Minibinder variants against a cyclophilin TM1367-like protein

The target is a cyclophilin TM1367-like domain-containing protein from Nitrososphaerota.

Target sequence: MKRIINVVFLDLDNKNVRIELNDALSPKTFKAILDNLPVEVSINKWGEELYTDRTTIAVGQEDNAKTEVNELDVAYWPEGNALCLFYGPTPISKNGKIITYSPVNIIGKIVDSSNKDDILNQIKERAKVIIGKSI

Starting binder sequence: SREKRRLLIKARRLAKELKALAEDESTPKETILEKVRELLKILEKAVPKRVADAHLAMIEKLEKDSSPKTYKKFRKMQEMLIIAIEWELEALN

The two are predicted to dock like this:
Amino acid sequence: MKRIINVVFLDLDNKNVRIELNDALSPKTFKAILDNLPVEVSINKWGEELYTDRTTIAVGQEDNAKTEVNELDVAYWPEGNALCLFYGPTPISKNGKIITYSPVNIIGKIVDSSNKDDILNQIKERAKVIIGKSI
Amino acid sequence: SREKRRLLIKARRLAKELKALAEDESTPKETILEKVRELLKILEKAVPKRVADAHLAMIEKLEKDSSPKTYKKFRKMQEMLIIAIEWELEALN
Repeated sequence: MKRIINVVFLDLDNKNVRIELNDALSPKTFKAILDNLPVEVSINKWGEELYTDRTTIAVGQEDNAKTEVNELDVAYWPEGNALCLFYGPTPISKNGKIITYSPVNIIGKIVDSSNKDDILNQIKERAKVIIGKSI
Repeated sequence: SREKRRLLIKARRLAKELKALAEDESTPKETILEKVRELLKILEKAVPKRVADAHLAMIEKLEKDSSPKTYKKFRKMQEMLIIAIEWELEALN
């Protein structure tokens, strides 16, 4: 099952990043996210990862959780109750692999990349976002 | 900075001690919690926010959950922290 969601950057004239969620690797997380949107949170930068502050989404680590991810992966960090967007290497990444600090449930990918570099590269440390279902 | 180096060395020592304490089934949970809270104070000064956020999240989980699965995650986090500190110490050279 697939669903489109948006991360809307409130301080960037409501520019948005589109995400396609799917339930292939983390079906409990997929459901938990969709049941708890919209969320309004700050999102933090760590290298080329954005991760939210704690959300109301509550779900445990799933069997397919990973510490190596692919560029444009979107994941959920259970202990932080956080959505994570990986658009390049983190500070601990090595040998062309994107390494996460904590295990994450993979839940989808960033899509429609025509604006993503302009938006994501403007984030210095934090930004305010609304994450919600596509209308 | 020499002060950041001292803090990182202390944090690495505490992380190694915490890993060993969490492997010992006789260690009271409160002993682990006290020591990891000491570590967090150091991390808030010396490491990136993501690393400190991960430790805070783990403390909160350990306060609520004493399962073997949670202890395993706690020990793994100390391993990851030691690796991250070693990268930071190399970057300071």

All structures and binding effects here are predictions from computer-built interfaces, and none is measured.

1. Ala54Leu + Lys61Arg + Leu81Phe. Predicted binding is reduced relative to the starting design, which stays the parent. In that design, binder Ala54 on helix 3 sits against target Trp77 and Tyr101, while binder Lys61 and Leu81 only graze target Glu79 and Tyr101, respectively. The candidate cannot be placed reliably on the target, so its contacts are unknown. Leucine may crowd the aromatic rings, but its effect cannot be separated from the other substitutions.

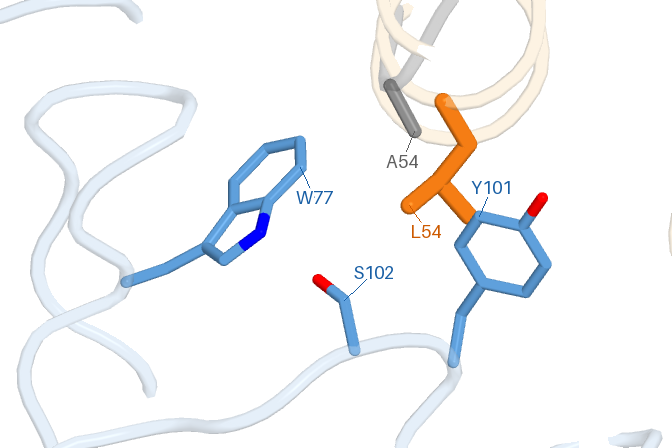
Ala54Leu beside target Trp77, Tyr101 and Ser102, with the old side chain in gray, the new one in orange and target residues in blue. Here and below, any dashes link polar atoms that lie close in one sampled model; the text counts only contacts that most of the models share.

2. Trp87Lys. The modelled interaction gets much stronger. The binder's tryptophan on helix 4 rests against target Ile92, whereas lysine only brushes the target loop at Pro91, Ile92 and Ser93. Lighter contact does not itself explain the gain. Possibly a bulky, rigid ring hinders the helix from settling beside this loop, while a flexible chain can turn its charged tip toward water. This candidate becomes the parent.

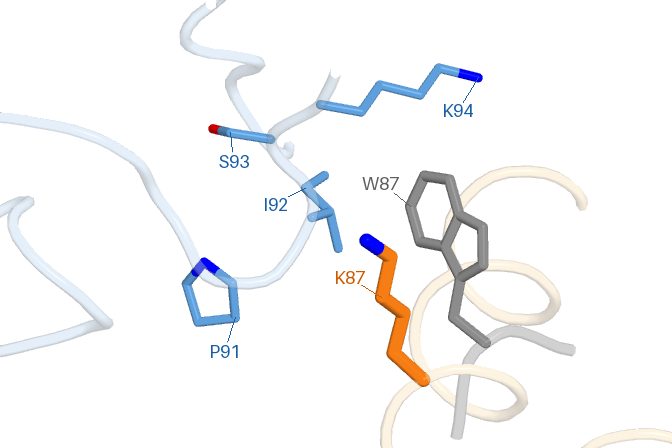
Trp87Lys next to target Pro91, Ile92, Ser93 and Lys94.

3. Met77Trp. Predicted binding falls sharply, and the substitution is dropped. Binder Met77, on helix 4, makes only glancing contact with target Tyr101, and with tryptophan there the model finds no dependable binding arrangement. A plausible reading is that the space beside the tyrosine cannot hold a large indole ring.

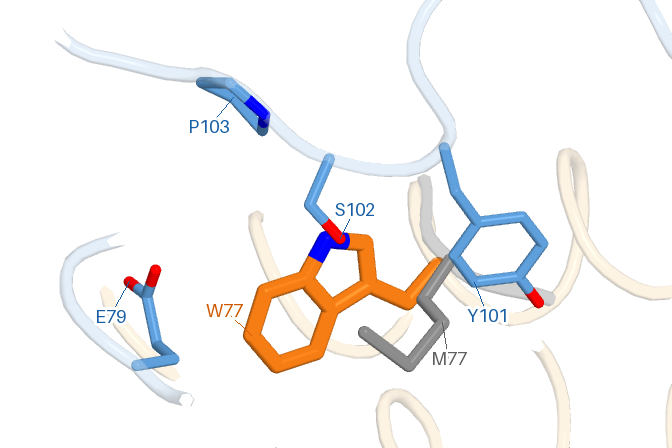
Met77Trp with target Glu79, Tyr101, Ser102 and Pro103.

4. Met77Ser. Predicted binding is greatly improved. Like methionine, serine only skims target Tyr101, but packing changes elsewhere: binder Asp53 now lies against target Trp77, and binder Met80 regains the contact with target Ile92 seen in the starting design. Together with the tryptophan result, this suggests that less bulk at binder position 77 lets neighbouring residues seat better. Ser77 joins Lys87 in the parent.

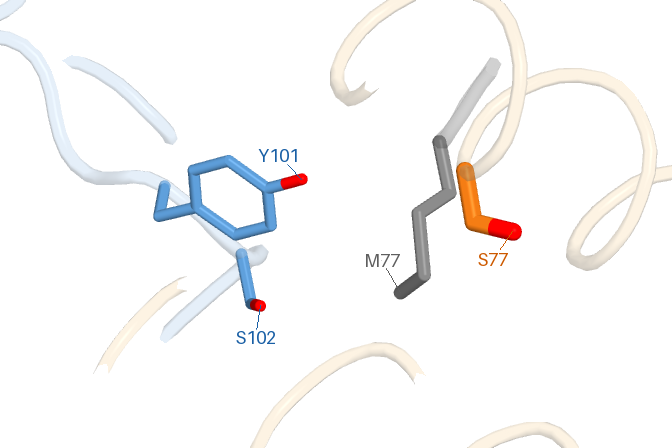
Met77Ser near target Tyr101 and Ser102.

5. Val47Ala + Lys61Leu + Lys76Asp. The modelled interaction gets stronger, and all three substitutions are carried forward. Binder positions 47, in a loop, and 76, on helix 4, have no lasting target contact before or after, and position 61 loses its faint touch on target Glu79. Binder Arg50 gains a salt bridge to target Glu49 and gives up a hydrogen bond to target Ser102. Hydrogen bonds from binder Lys73 and Leu81 to target Gln61 and Tyr101, respectively, also disappear. The new bridge may outweigh these losses, but no single substitution can be credited.

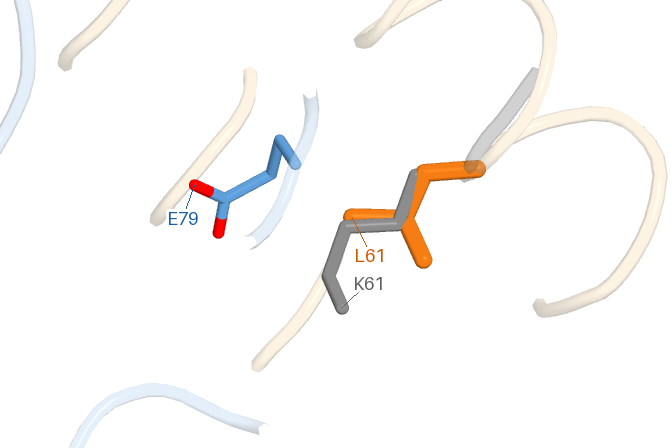
Lys61Leu shown with target Glu79.

6. Arg50Val. Predicted binding is greatly reduced, so the parent stands. Binder Arg50, on helix 3, nestles against target Trp46, Tyr51, Trp77 and Tyr101, with a salt bridge to target Glu49 and a backbone hydrogen bond to target Tyr51. Valine scarcely reaches target Tyr101 and Ser102. The binder shifts, losing its Asp53 hydrogen bond to target Tyr51 and its Glu60 and Lys73 salt bridges to target Arg54 and Glu79. Arginine's long chain and flat, positive tip suit an aromatic pocket containing an acid, and probably anchor the helix.

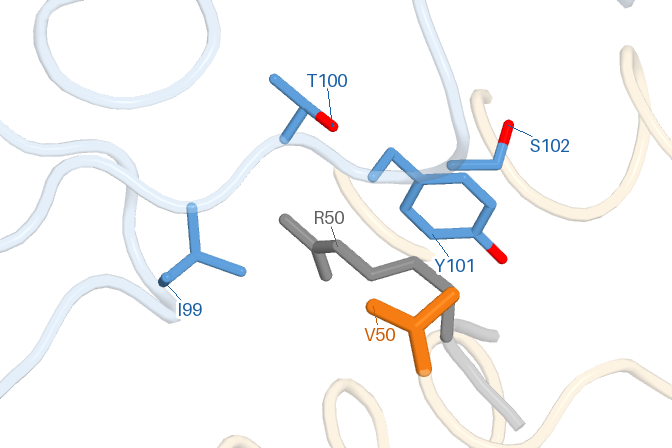
Arg50Val near target Ile99, Thr100, Tyr101 and Ser102, with the old binder overlaid on the new pose.

7. Leu81Ala. Predicted binding is essentially unchanged. The binder's leucine on helix 4 lightly touches target Tyr101. Alanine makes a backbone hydrogen bond to that residue, and binder Lys73 recovers its hydrogen bond to target Gln61. These bonds bring no net gain, and the leucine side chain appears dispensable. The parent keeps Leu81.

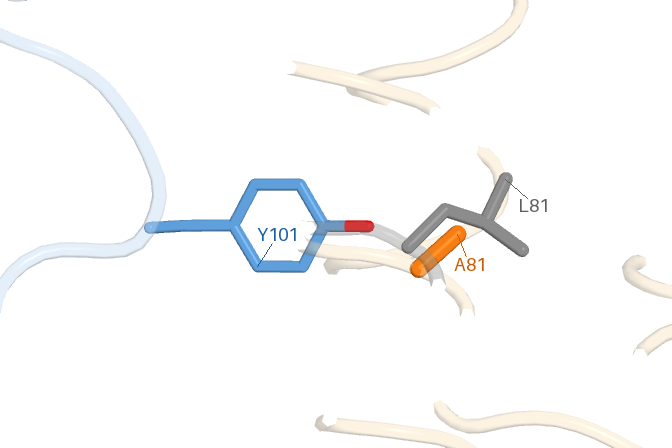
Leu81Ala beside target Tyr101.

8. Arg50Trp. The modelled interaction gets much weaker, and arginine stays. In place of the parent's aromatic packing and salt bridge to target Glu49, there is no trustworthy bound structure to inspect. Tryptophan offers a flat surface but is wide and uncharged, so the pocket seems to need more than a large side chain.

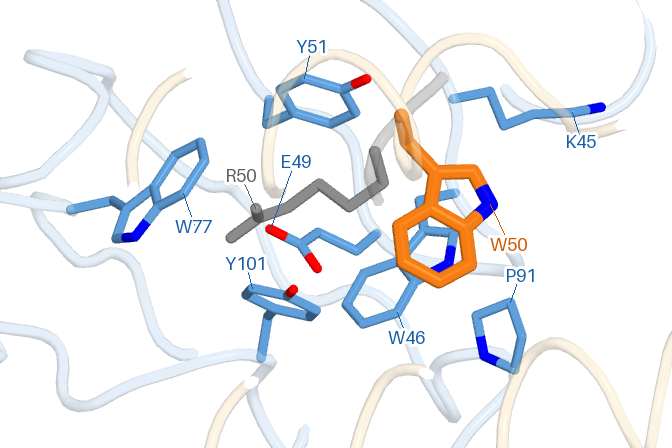
Arg50Trp with target residues including Trp46, Glu49, Tyr51, Trp77 and Tyr101.

9. Pro48Glu + Arg50Glu + Ala84Glu. Predicted binding is reduced, and the set is discarded. In the parent, Arg50 fills the aromatic pocket, loop residue Pro48 grazes target Trp46, and Ala84 on helix 4 grazes target Ile92 and Tyr101. The candidate docks differently, with none of its new glutamates in sustained target contact. Repulsion between binder Glu50 and target Glu49 could disfavor the original placement, although the other added charges may contribute.

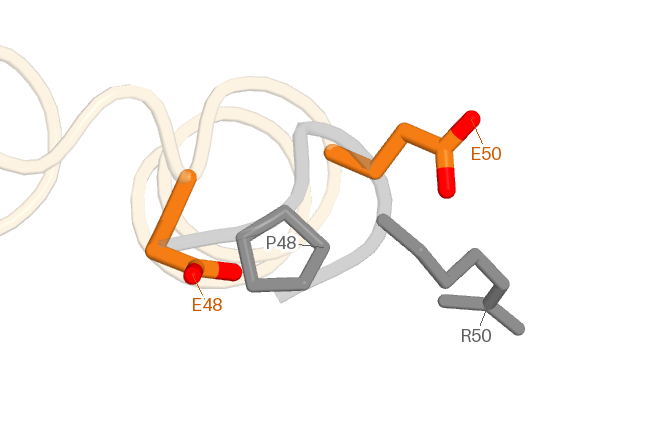
Arg50Glu and Pro48Glu, with the old binder overlaid on the new pose and no target residue near enough to draw.

10. Lys49Tyr + Glu60Tyr + Lys87Arg. The modelled interaction weakens, leaving the parent in place. Binder Lys49 lies against target Asn44, near the like charge of target Arg126. Its replacement packs against target Glu125 and Arg126 and hydrogen-bonds to target Glu125 and Tyr51. Binder Arg87 keeps the packing that lysine now has on target Ile92 and adds a hydrogen bond to the target's Pro91 backbone. However, binder position 60 trades its salt bridge with target Arg54 for simple packing, binder Arg50 leaves target Tyr101, and binder Asp53 approaches target Asp53, another negative charge. These costs may together exceed the gains.

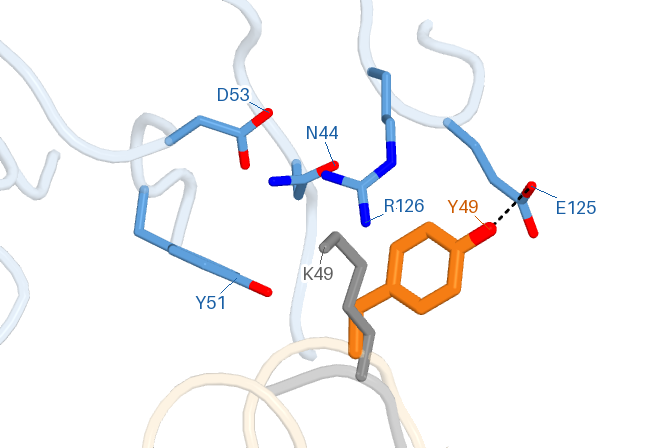
Lys49Tyr among target Asn44, Tyr51, Asp53, Glu125 and Arg126.

11. Arg50Gln. Predicted binding drops steeply, and the candidate is set aside. Glutamine preserves the packing against target Trp46, Tyr51 and Trp77 and the backbone hydrogen bond, but no longer packs against target Tyr101. The salt bridge to target Glu49 becomes a hydrogen bond, and binder Lys73 loses its bridge to target Glu79. So large a loss with so much contact retained suggests that arginine's charge and reach matter.

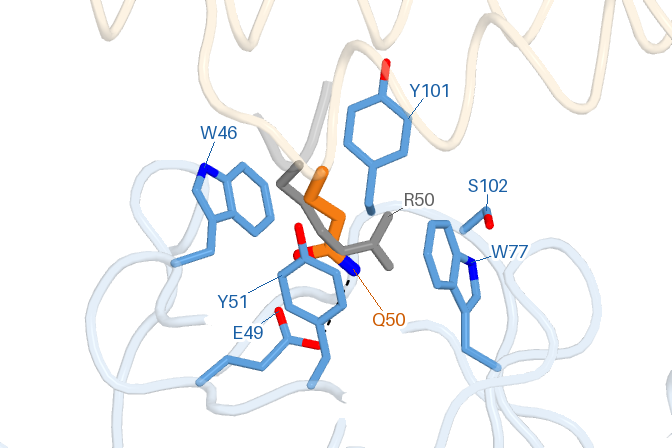
Arg50Gln amid target Trp46, Glu49, Tyr51, Trp77, Tyr101 and Ser102.

12. Pro48Ser + Met80Gly + Leu81Met. The result is a much weaker modelled interaction, and nothing is kept. Binder Met80 on helix 4 spans target Ile92 and Tyr101, and glycine holds neither. Binder Ser48 hydrogen-bonds to target Trp46, while position 81 stays marginal. Target Glu79 gains a hydrogen bond from binder Ser77 but loses binder Ala57 and Lys73, and binder Ala84 settles against target Tyr101. Glycine removes hydrophobic surface and tends to loosen helices, making it a likely cause, though it is not tested alone.

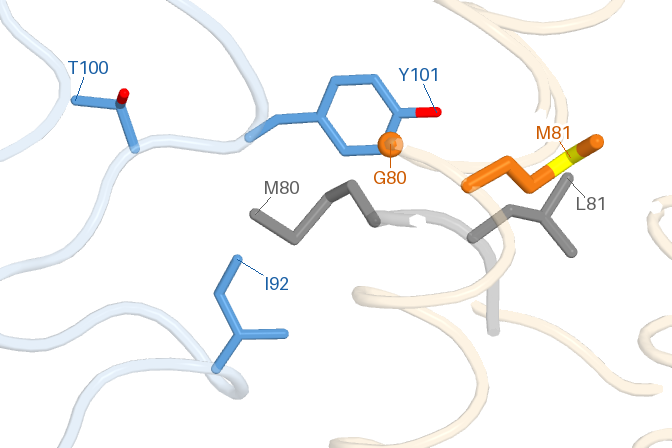
Met80Gly and Leu81Met with target Ile92, Thr100 and Tyr101.

13. Ala54Tyr. Predicted binding is far lower, so alanine remains. Tyrosine keeps alanine's contacts with target Trp77 and Tyr101 and adds target Ser102, so the contacts alone do not explain the loss. A methyl group may be all that fits comfortably where helix 3 meets these rings, which would also agree with the Leu54 candidate.

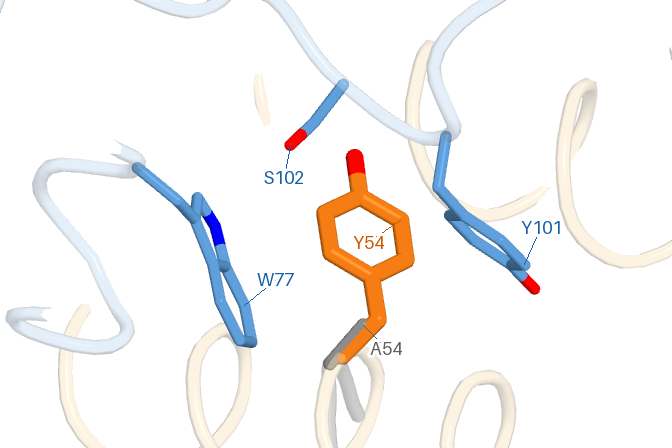
Ala54Tyr alongside target Trp77, Tyr101 and Ser102.

14. Asp53Leu. The modelled interaction gets weaker, and the parent is retained. Binder Asp53 on helix 3 both leans on and hydrogen-bonds to target Tyr51, whereas leucine only brushes target Tyr51 and Trp77. Binder Pro48 gains packing on target Trp46, and binder Lys49 a hydrogen bond to target Asn44, but these apparently do not make up for the lost polar contact.

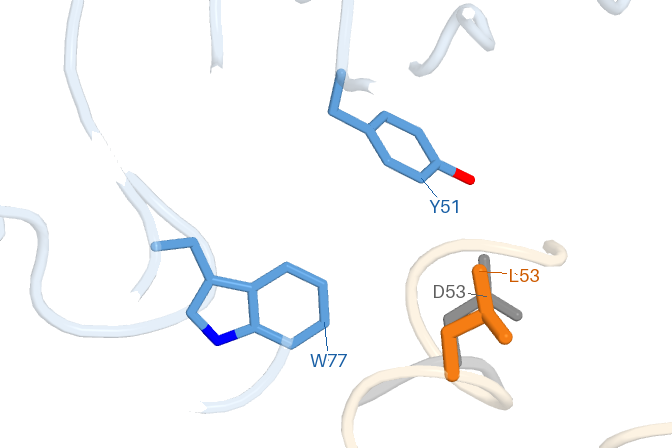
Asp53Leu near target Tyr51 and Trp77.

15. Val51Met. Predicted binding holds about level. Either side chain at this helix 3 position rests on target Tyr101, although binder Lys87 loses its packing against target Ile92 in the candidate. The site seems to accept hydrophobic side chains of different lengths. Val51 stays in the parent.

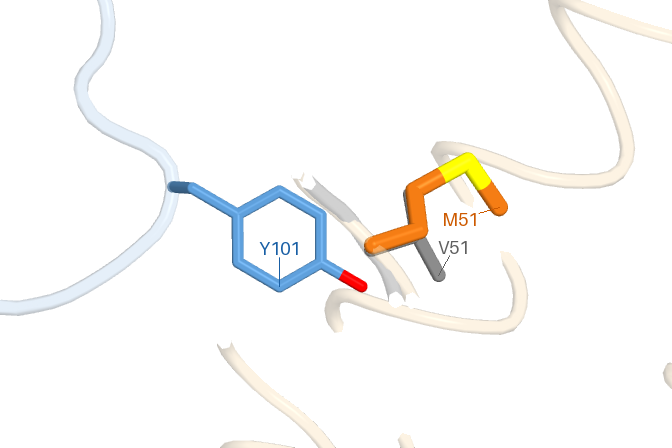
Val51Met next to target Tyr101.

16. Asp53Trp. Predicted binding is reduced, and aspartate is kept. Tryptophan spreads across target Tyr51, Asp53 and Arg54 but lacks aspartate's hydrogen bond to the tyrosine. Binder Pro48 and Ala84 gain packing, while binder Lys49 leaves target Asn44 and binder Glu60 and Lys73 lose their salt bridges. As with leucine, nonpolar surface appears a poor exchange for the hydrogen bond.

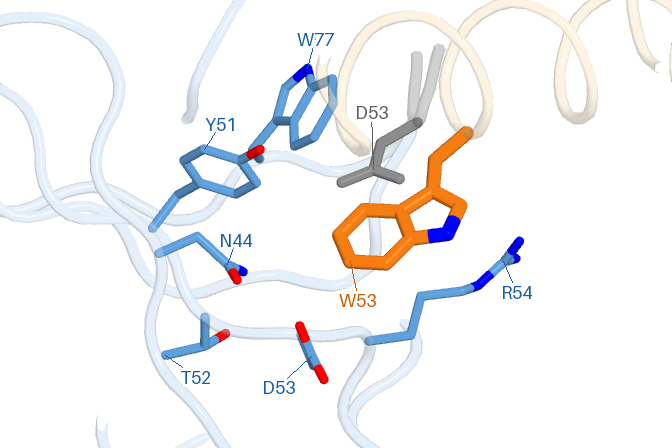
Binder Asp53Trp with target residues including Asn44, Tyr51, Asp53 and Arg54.

17. Glu60Val + Ser77Thr + Leu81Tyr. The modelled interaction weakens greatly, and the parent stands. Binder Val60 loses contact with the target, removing the salt bridge to target Arg54. Binder Thr77 grazes target Pro103 instead of Tyr101, and that tyrosine now packs against binder Tyr81 and parts from binder Arg50. Binder Lys73 and Ile83 gain packing on target Glu79 and Ile92, respectively. The lost bridge and added bulk near the target tyrosine could both contribute, but their shares are unresolved.

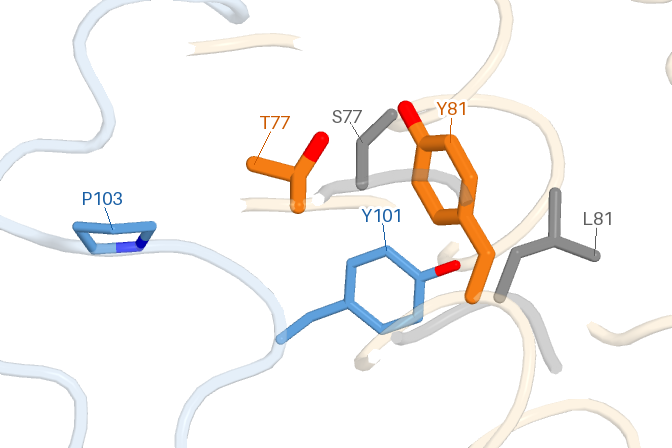
Leu81Tyr and Ser77Thr beside target Tyr101 and Pro103.

The best design overall is candidate 5, carrying Val47Ala + Lys61Leu + Lys76Asp + Met77Ser + Trp87Lys. Its predicted binding is much stronger than that of the starting design, and its interface is modelled with confidence.

Final binder sequence: SREKRRLLIKARRLAKELKALAEDESTPKETILEKVRELLKILEKAAPKRVADAHLAMIELLEKDSSPKTYKKFRDSQEMLIIAIEKELEALN

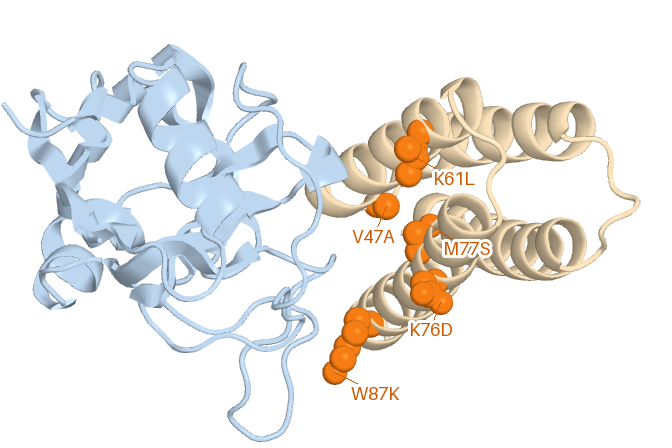
The whole final complex, with the target in pale blue, the binder in pale orange and side chains that differ from the start as orange spheres.

Above all, the predictions favor arginine at binder position 50, lying among target Trp46, Tyr51, Trp77 and Tyr101 and paired with target Glu49. Along the same helix they favor aspartate at 53 to hydrogen-bond with target Tyr51, a small alanine at 54, and valine or methionine at 51 against target Tyr101. They also support hydrophobic binder Met80 across target Ile92 and Tyr101, and salt bridges from binder Glu60 to target Arg54 and binder Lys73 to target Glu79, although no single substitution tests these.

On helix 4, the largest predicted gains come from shedding bulk, with serine at binder position 77 and flexible lysine at 87. The predictions argue against replacing binder Arg50, putting leucine or tryptophan at 53, or placing large aromatic rings at 54, 77 or 87, even where a ring offers more contact with the target.